The target is a ubiquitin-like domain-containing protein from Rhizoctonia solani.

Target sequence: MQLRIQLITQEVKTIEIHEFTMVYELQAALQEKGLPYKKLWHAGMRLDDKLGMSLHELNVTADSVVIASNE

Starting nanobody, numbered sequentially along its chain: QVQLVESGGGLVQAGGSLRLSCTASGRTSSINHIAWFRQAPGKEREFLATVFWSNGITYYMDSVKGRFTISRDKGKNTVYLQMDSLKPEDTAVYYCTARLSPASRVFYWGQGTQVTVSS

The two are predicted to dock like this:
Amino acid sequence: MQLRIQLITQEVKTIEIHEFTMVYELQAALQEKGLPYKKLWHAGMRLDDKLGMSLHELNVTADSVVIASNE
Amino acid sequence: QVQLVESGGGLVQAGGSLRLSCTASGRTSSINHIAWFRQAPGKEREFLATVFWSNGITYYMDSVKGRFTISRDKGKNTVYLQMDSLKPEDTAVYYCTARLSPASRVFYWGQGTQVTVSS
């Protein structure tokens, strides 16, 4: 799926990723694209303390926006 | 398909060290990354560290950074987890897992190796 990543600058990036991807894999994929943001949010909830859960388990879908920040 | 076998677990005193090994067999040329997880009794399985196969880039859970080191030996199809300054709370079954492609829906898991840290 094409997942939308919104930066604190309001810029939106997209990343091709699978719904069974774990959060740690998403962080690593973002880092590879030059976006080493470790702080991730979805629907007001922290994702970066759930590294071993899949996007599917966290109800992250193609319609979702994940917010990424440096801190 | 790939098979993973963990080894190197055991009993160790607090402050001690262990080196875990994860050896892959089968379609090992397709491995994207190998990661270590652990699961203590009554707790959720937790991610520890991963290494990407082609470029060797590593990623760690913050709580183990500086104590645990993940590395790979591509010639032996083996990933290591060096665990230093072990604490009783590190007691768990340690699993390695592999994903063959970022698009794959499946993780391949080993059977686990027990690590017990006594005070």
């Amino acid at each position: 799926m094409q997942l939308r990543i919104q930066l604190i600058t309001q810029e939106v990036k997209t990343i091709e990723i699978h719904e069974f991807t774990m959060v740690y894999e998403l962080q690593a994929a973002l880092q590879e694209k030059g976006l080493p943001y470790k702080k991730l949010w979805h629907a007001g909830m922290r994702l970066d303390d759930k590294l071993g859960m899949s996007l599917h388990e966290l109800n992250v879908t193609a319609d979702s926006v994940v917010i990424a920040s440096n801190e | 398909q790939v098979q993973l076998v963990e080894s190197g677990g055991g009993l160790v005193q607090a402050g001690g060290s262990l080196r875990l090994s994860c050896t892959a067999s089968g379609r090992t040329s397709s491995i994207n990354h190998i990661a270590w997880f652990r699961q203590a009794p009554g707790k959720e399985r937790e991610f520890l560290a991963t290494v990407f196969w082609s470029n060797g880039i590593t990623y760690y859970m913050d709580s183990v950074k500086g104590r645990f080191t993940i590395s790979r030996d591509k010639g032996k199809n083996t990933v290591y987890l060096q665990m230093d300054s072990l604490k009783p709370e590190d007691t768990a079954v340690y699993y390695c897992t592999a994903r063959l492609s970022p698009a794959s829906r499946v993780f391949y898991w080993g059977q686990g190796t027990q690590v017990t840290v006594s005070s």

All structures and binding effects here come from computation rather than measurement.

## Variant 1: I57T

The binder's I57, in CDR2, only grazes target Q31. What does I57T do?

Predicted affinity is essentially unchanged, and the starting design stays. The smaller, polar threonine also just brushes Q31, so there is probably little to gain or lose.

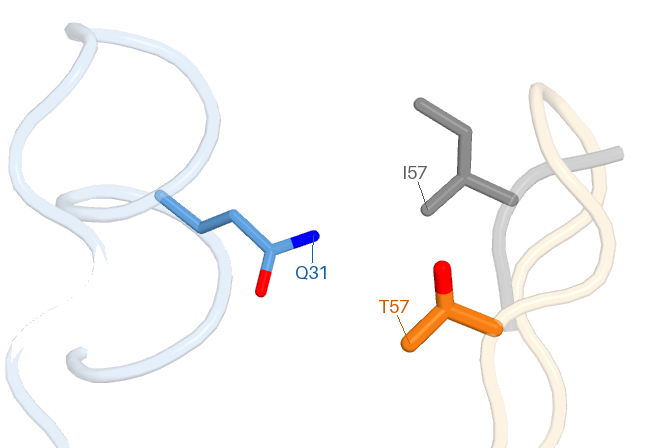
I57T beside target Q31, with the old side chain gray, the new one orange and target residues blue. Dashes in these pictures mark polar contacts in a single prediction; the description keeps to bonds found in a majority of the models.

## Variant 2: Y59F and A103N

In CDR2, Y59 hydrogen-bonds to target Q27 and lies against Q27 and K38, while A103 in CDR3 skims target H18. How do Y59F and A103N fare together?

The pair is expected to leave affinity about the same. F59 cannot make the hydrogen bond but rests on target Q27 and A28, suggesting that the ring matters more than the hydroxyl. N103 remains marginal to H18.

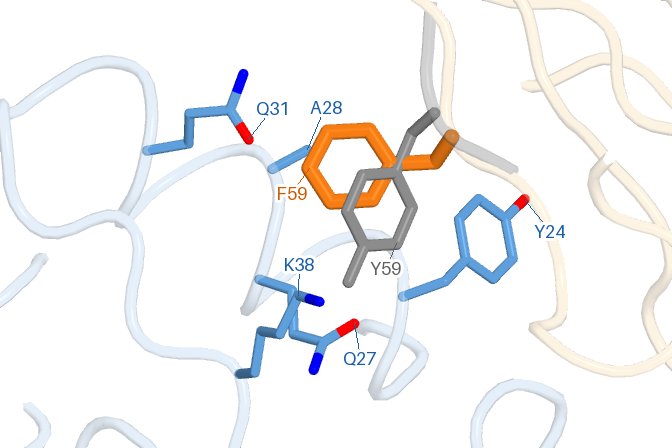
Y59F with target Y24, Q27, A28, Q31 and K38.

## Variant 3: F52Y and F107L

F52 in CDR2 covers target A28, and F107 in CDR3 meets target M22. What follows from F52Y with F107L?

Predicted affinity holds steady. Both new side chains keep their partners, although the binder's Y59 and R99 lose packing against target Q27 and E25, respectively. Leucine seems to offer M22 enough nonpolar surface.

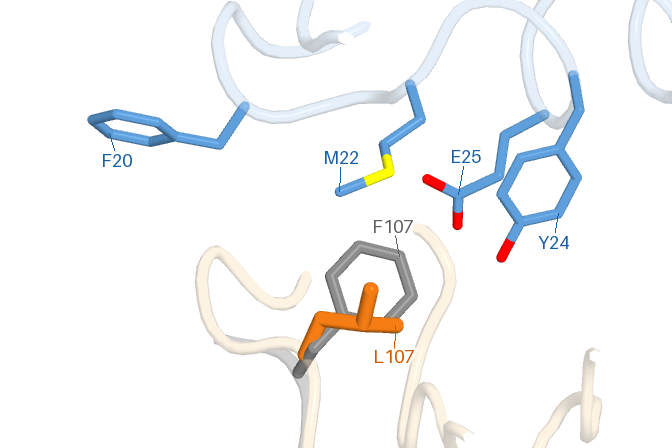
F107L with target F20, M22, Y24 and E25.

## Variant 4: R99T and F107W

In CDR3, R99 forms a salt bridge with target E25, packs against it and hydrogen-bonds to the backbone of target F20. F107 sits on M22. What if R99T and F107W are combined?

Predicted affinity decreases sharply, and no reliable binding arrangement emerges. Threonine lacks arginine's charge and reach, and tryptophan may crowd M22. Either could be responsible.

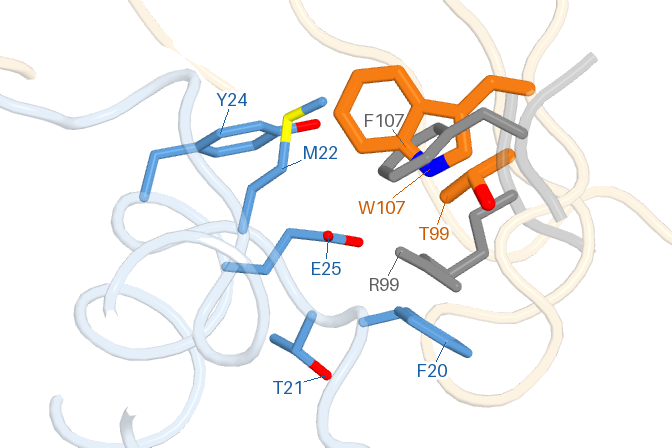
R99T and F107W with target F20, T21, M22, Y24 and E25.

## Variant 5: T50I and R99K

T50 in CDR2 touches target Y24, and R99 links to target E25 and F20. What is the effect of T50I with R99K?

These changes are expected to reduce affinity, and the binder's placement becomes uncertain. Lysine keeps the charge but may not bridge both partners as arginine's broad guanidinium group does. The bulkier isoleucine could equally disturb the fit around Y24.

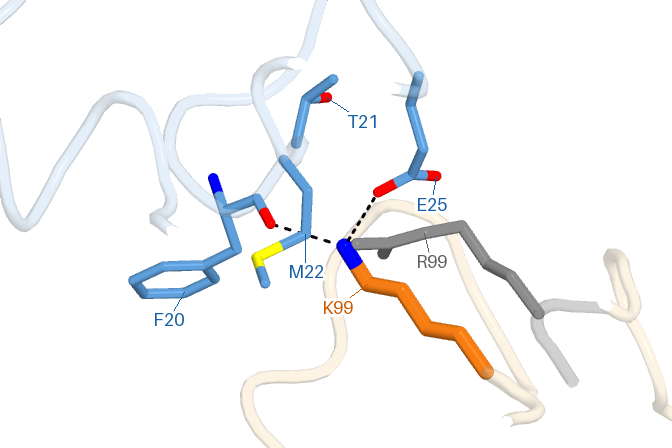
R99K with target F20, T21, M22 and E25.

## Variant 6: A103D and S104W

The CDR3 neighbors A103 and S104 each make only glancing contact with target H18. What happens with A103D and S104W?

Predicted affinity hardly moves. D103 has no lasting partner, while W104 lies against target H18 and E25. The binder's H33 gains a hydrogen bond to E25 as R99 loses packing there, so the gains and losses may cancel.

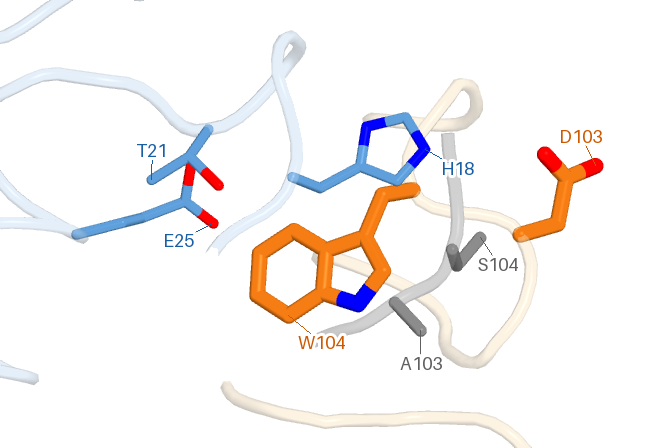
S104W and A103D with target H18, T21 and E25.

## Variant 7: Y59F and F107I

Y59 contacts target Q27 and K38, and F107 contacts target M22. How does Y59F do alongside F107I?

No real shift in affinity is expected. F59 again settles on Q27 and A28, I107 keeps M22, and the binder's H33 adds a hydrogen bond to target E25. As with leucine, position 107 appears to manage without an aromatic ring.

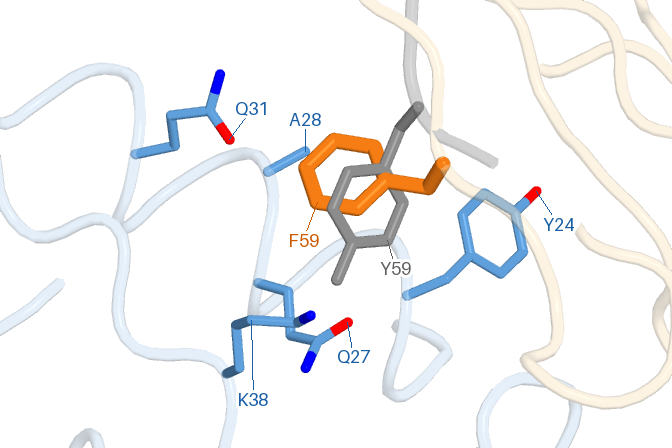
Y59F with target Y24, Q27, A28, Q31 and K38.

## Variant 8: H33N

H33 in CDR1 hydrogen-bonds to target Y24 and presses against Y24 and E25. What does H33N bring?

Predicted affinity increases, making this the best design so far. N33 hydrogen-bonds to both Y24 and E25 and still packs against Y24. Its compact amide, both donor and acceptor, probably suits this pair better than a ring. In CDR3, R99 shifts its packing from E25 to target M22, and A103 settles against target H18.

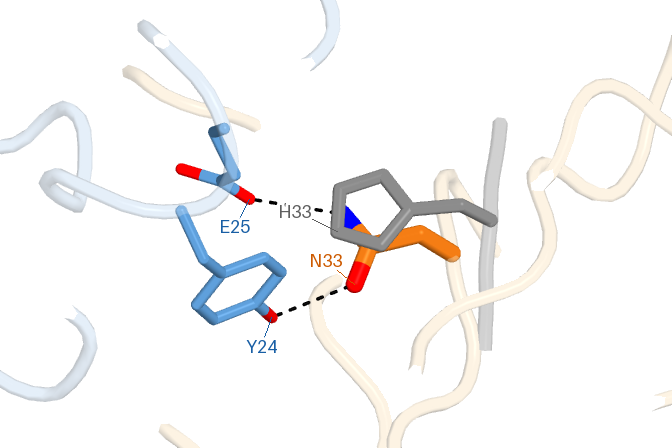
H33N with target Y24 and E25.

## Variant 9: R105S

With N33 in place, R105 in CDR3 lies against target F20. What comes of R105S?

The change is expected to reduce affinity. Serine still reaches F20, and elsewhere the binder's N32 gains a hydrogen bond to target E25 while Y59 adds packing on target Q31 and K38. The contacts alone do not explain the loss, though a long arginine plausibly covers the aromatic ring better.

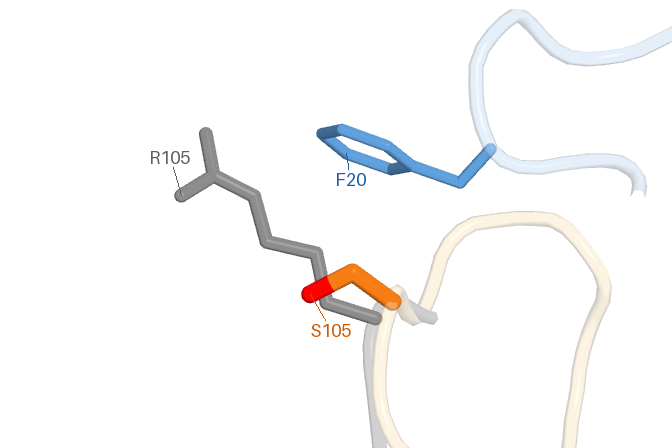
R105S beside target F20.

## Variant 10: I57T

In the best design so far, I57 rests against target E32. What does I57T do in this setting?

Predicted affinity stays level, so the change is not kept. T57 retains the packing and adds a hydrogen bond to E32, which may only repay the cost of stripping water from the two polar groups.

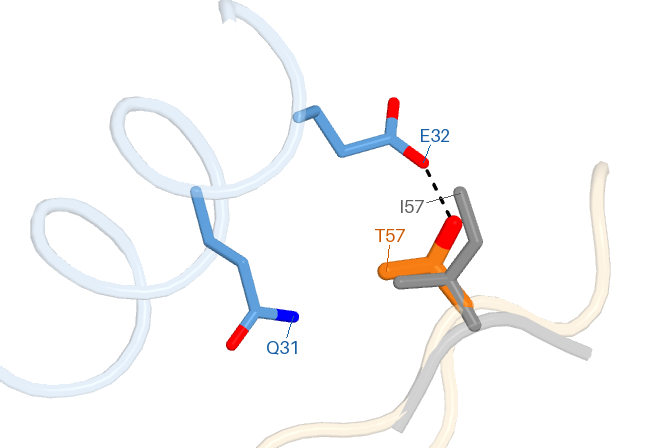
I57T with target Q31 and E32.

## Variant 11: I57T and R105S

I57 touches target E32, and R105 touches target F20. What results when I57T and R105S come together?

A large decrease in affinity is predicted. S105 stays on F20, but T57 has no consistent partner. New hydrogen bonds from the binder's N55 and Y59 to target E32 and Q27 do not compensate, nor does a salt bridge from its D62 to target K38. The single changes point to R105S as the main cause, though the pair does worse still.

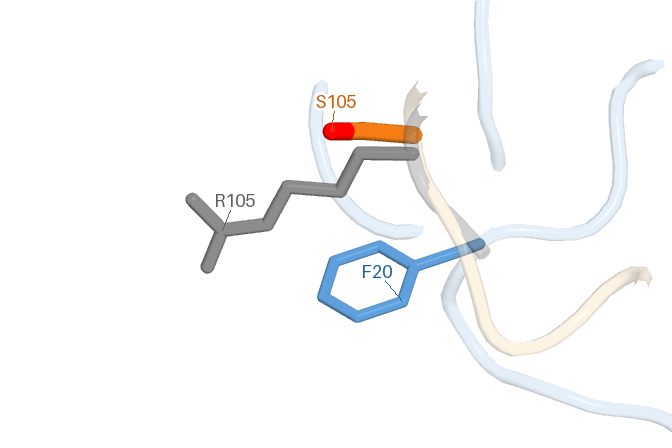
R105S beside target F20.

## Variant 12: N55G and I57T

N55 in CDR2 makes no persistent target contact, while nearby I57 meets target E32. How does N55G fare with I57T?

Affinity is expected to remain much the same, and neither change is adopted. G55 also stays clear of the target, and T57 hydrogen-bonds to E32 as it does alone. The side chain at 55 seems dispensable here.

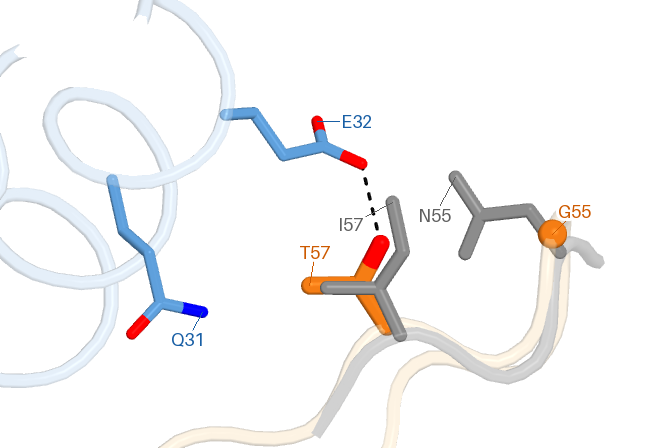
I57T and N55G with target Q31 and E32.

## Variant 13: N32Y and I57T

The binder's N32, in CDR1, scarcely reaches target E25, and I57 lies on target E32. What about N32Y with I57T?

Predicted affinity increases, and both changes join N33 in the best design so far. Y32 packs against E25, and T57 hydrogen-bonds to E32. The binder's R99 regains packing on E25, and its P102 meets target H18. Since I57T alone is neutral, the gain likely depends on tyrosine, whose ring can cover the glutamate's carbon chain.

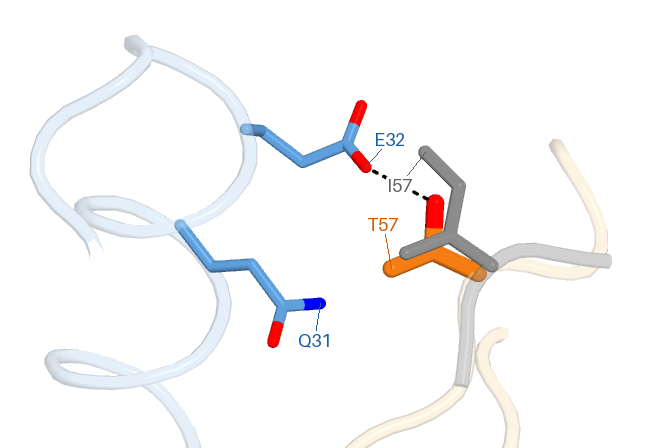
I57T with target Q31 and E32.

## Variant 14: T58F and R99Y

T58 in CDR2 makes a backbone hydrogen bond with target Q31. R99 holds its salt bridge to target E25, bonds to F20's backbone and packs against M22 and E25. What do T58F and R99Y do?

They are expected to reduce affinity greatly, leaving no trustworthy model of the complex. Tyrosine cannot form the salt bridge. Every replacement of R99 accompanies a predicted loss, which implicates this position, but none is tested alone and F58 may contribute.

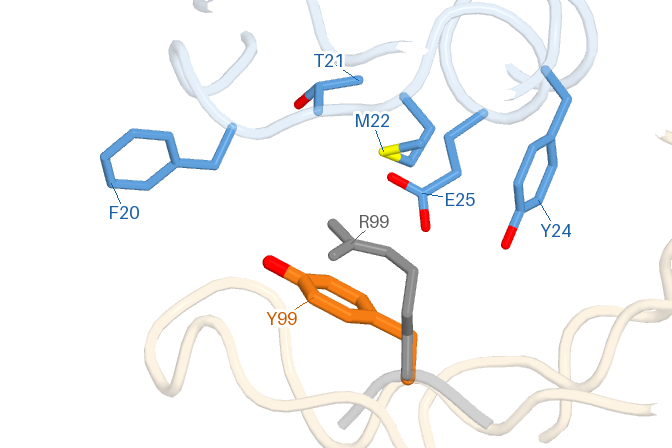
R99Y, with the variant laid onto the earlier design's pose, near target F20, M22, Y24 and E25.

## Variant 15: R105S

R105 now hydrogen-bonds to target H56 as well as lying against F20. What is the effect of R105S here?

Predicted affinity decreases steeply. Serine only brushes F20, and the bond to H56 is gone. As in the earlier R105S variants, it is probably too short to stand in for arginine.

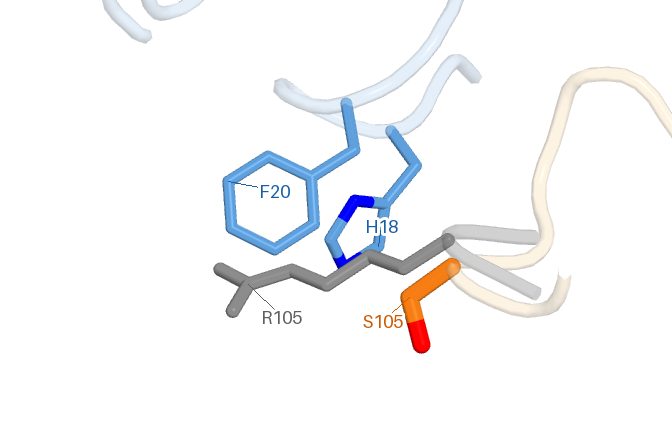
R105S, with the old binder laid onto the new pose, near target H18 and F20.

## Variant 16: N55G and S104T

N55 in CDR2 now grazes target E32, and S104 in CDR3 grazes target F20. How do N55G and S104T fare?

The pair is expected to enhance affinity, and both changes are kept. G55 has no stable contact and T104 still only skims F20, but the binder's P102 gains a backbone-to-backbone hydrogen bond with F20. The benefit may come indirectly through loop shape, and it cannot be assigned to either change.

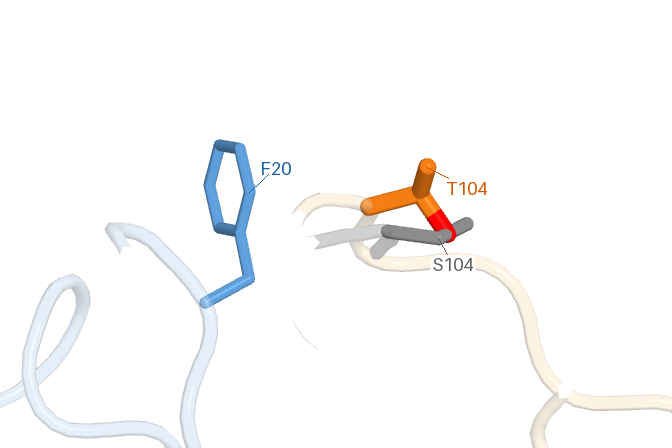
S104T beside target F20.

## The resulting design

Variant 16 is the best overall, carrying N32Y, H33N, N55G, I57T and S104T. Its interface is modelled with confidence, and its predicted affinity is far above the starting design's.

Final sequence: QVQLVESGGGLVQAGGSLRLSCTASGRTSSIYNIAWFRQAPGKEREFLATVFWSGGTTYYMDSVKGRFTISRDKGKNTVYLQMDSLKPEDTAVYYCTARLSPATRVFYWGQGTQVTVSS

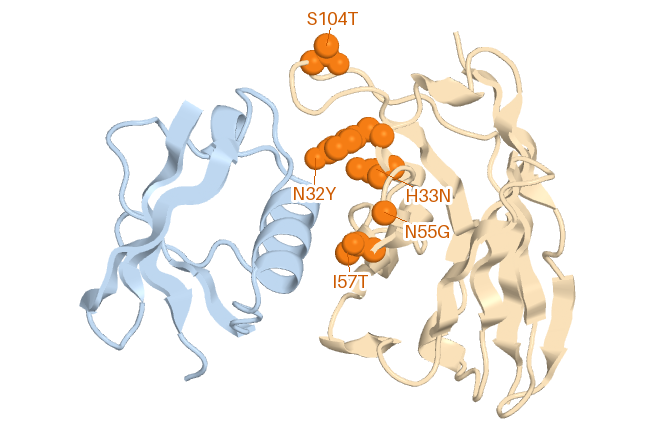
The final complex, with the target pale blue, the binder pale orange and side chains that differ from the start as orange spheres.

## What this target wants

The predictions favor a binder built around the target's helical Y24 and E25. Y24 is enclosed by the binder's N33, A35 and T50 and the framework rings F37 and F47. E25 is best served by a small hydrogen-bonding amide at 33, an aromatic ring at 32 and an arginine at 99 that also reaches F20's backbone.

At the neighboring target loop, the models favor a long arginine at 105 against F20, a nonpolar side chain at 107 against M22, and backbone pairing of P102 with F20 and T21. In CDR2, aromatic rings at 52 and 59 cover target A28, and T58 makes a backbone hydrogen bond with target Q31. T57 bonds to target E32 but brings no predicted gain alone.

The clearest thing to avoid is serine at 105. Replacing R99 also looks risky, even with lysine, and the accompanying T50I, T58F and F107W remain suspect. Extra contacts, such as those of W104, do not by themselves ensure higher predicted affinity.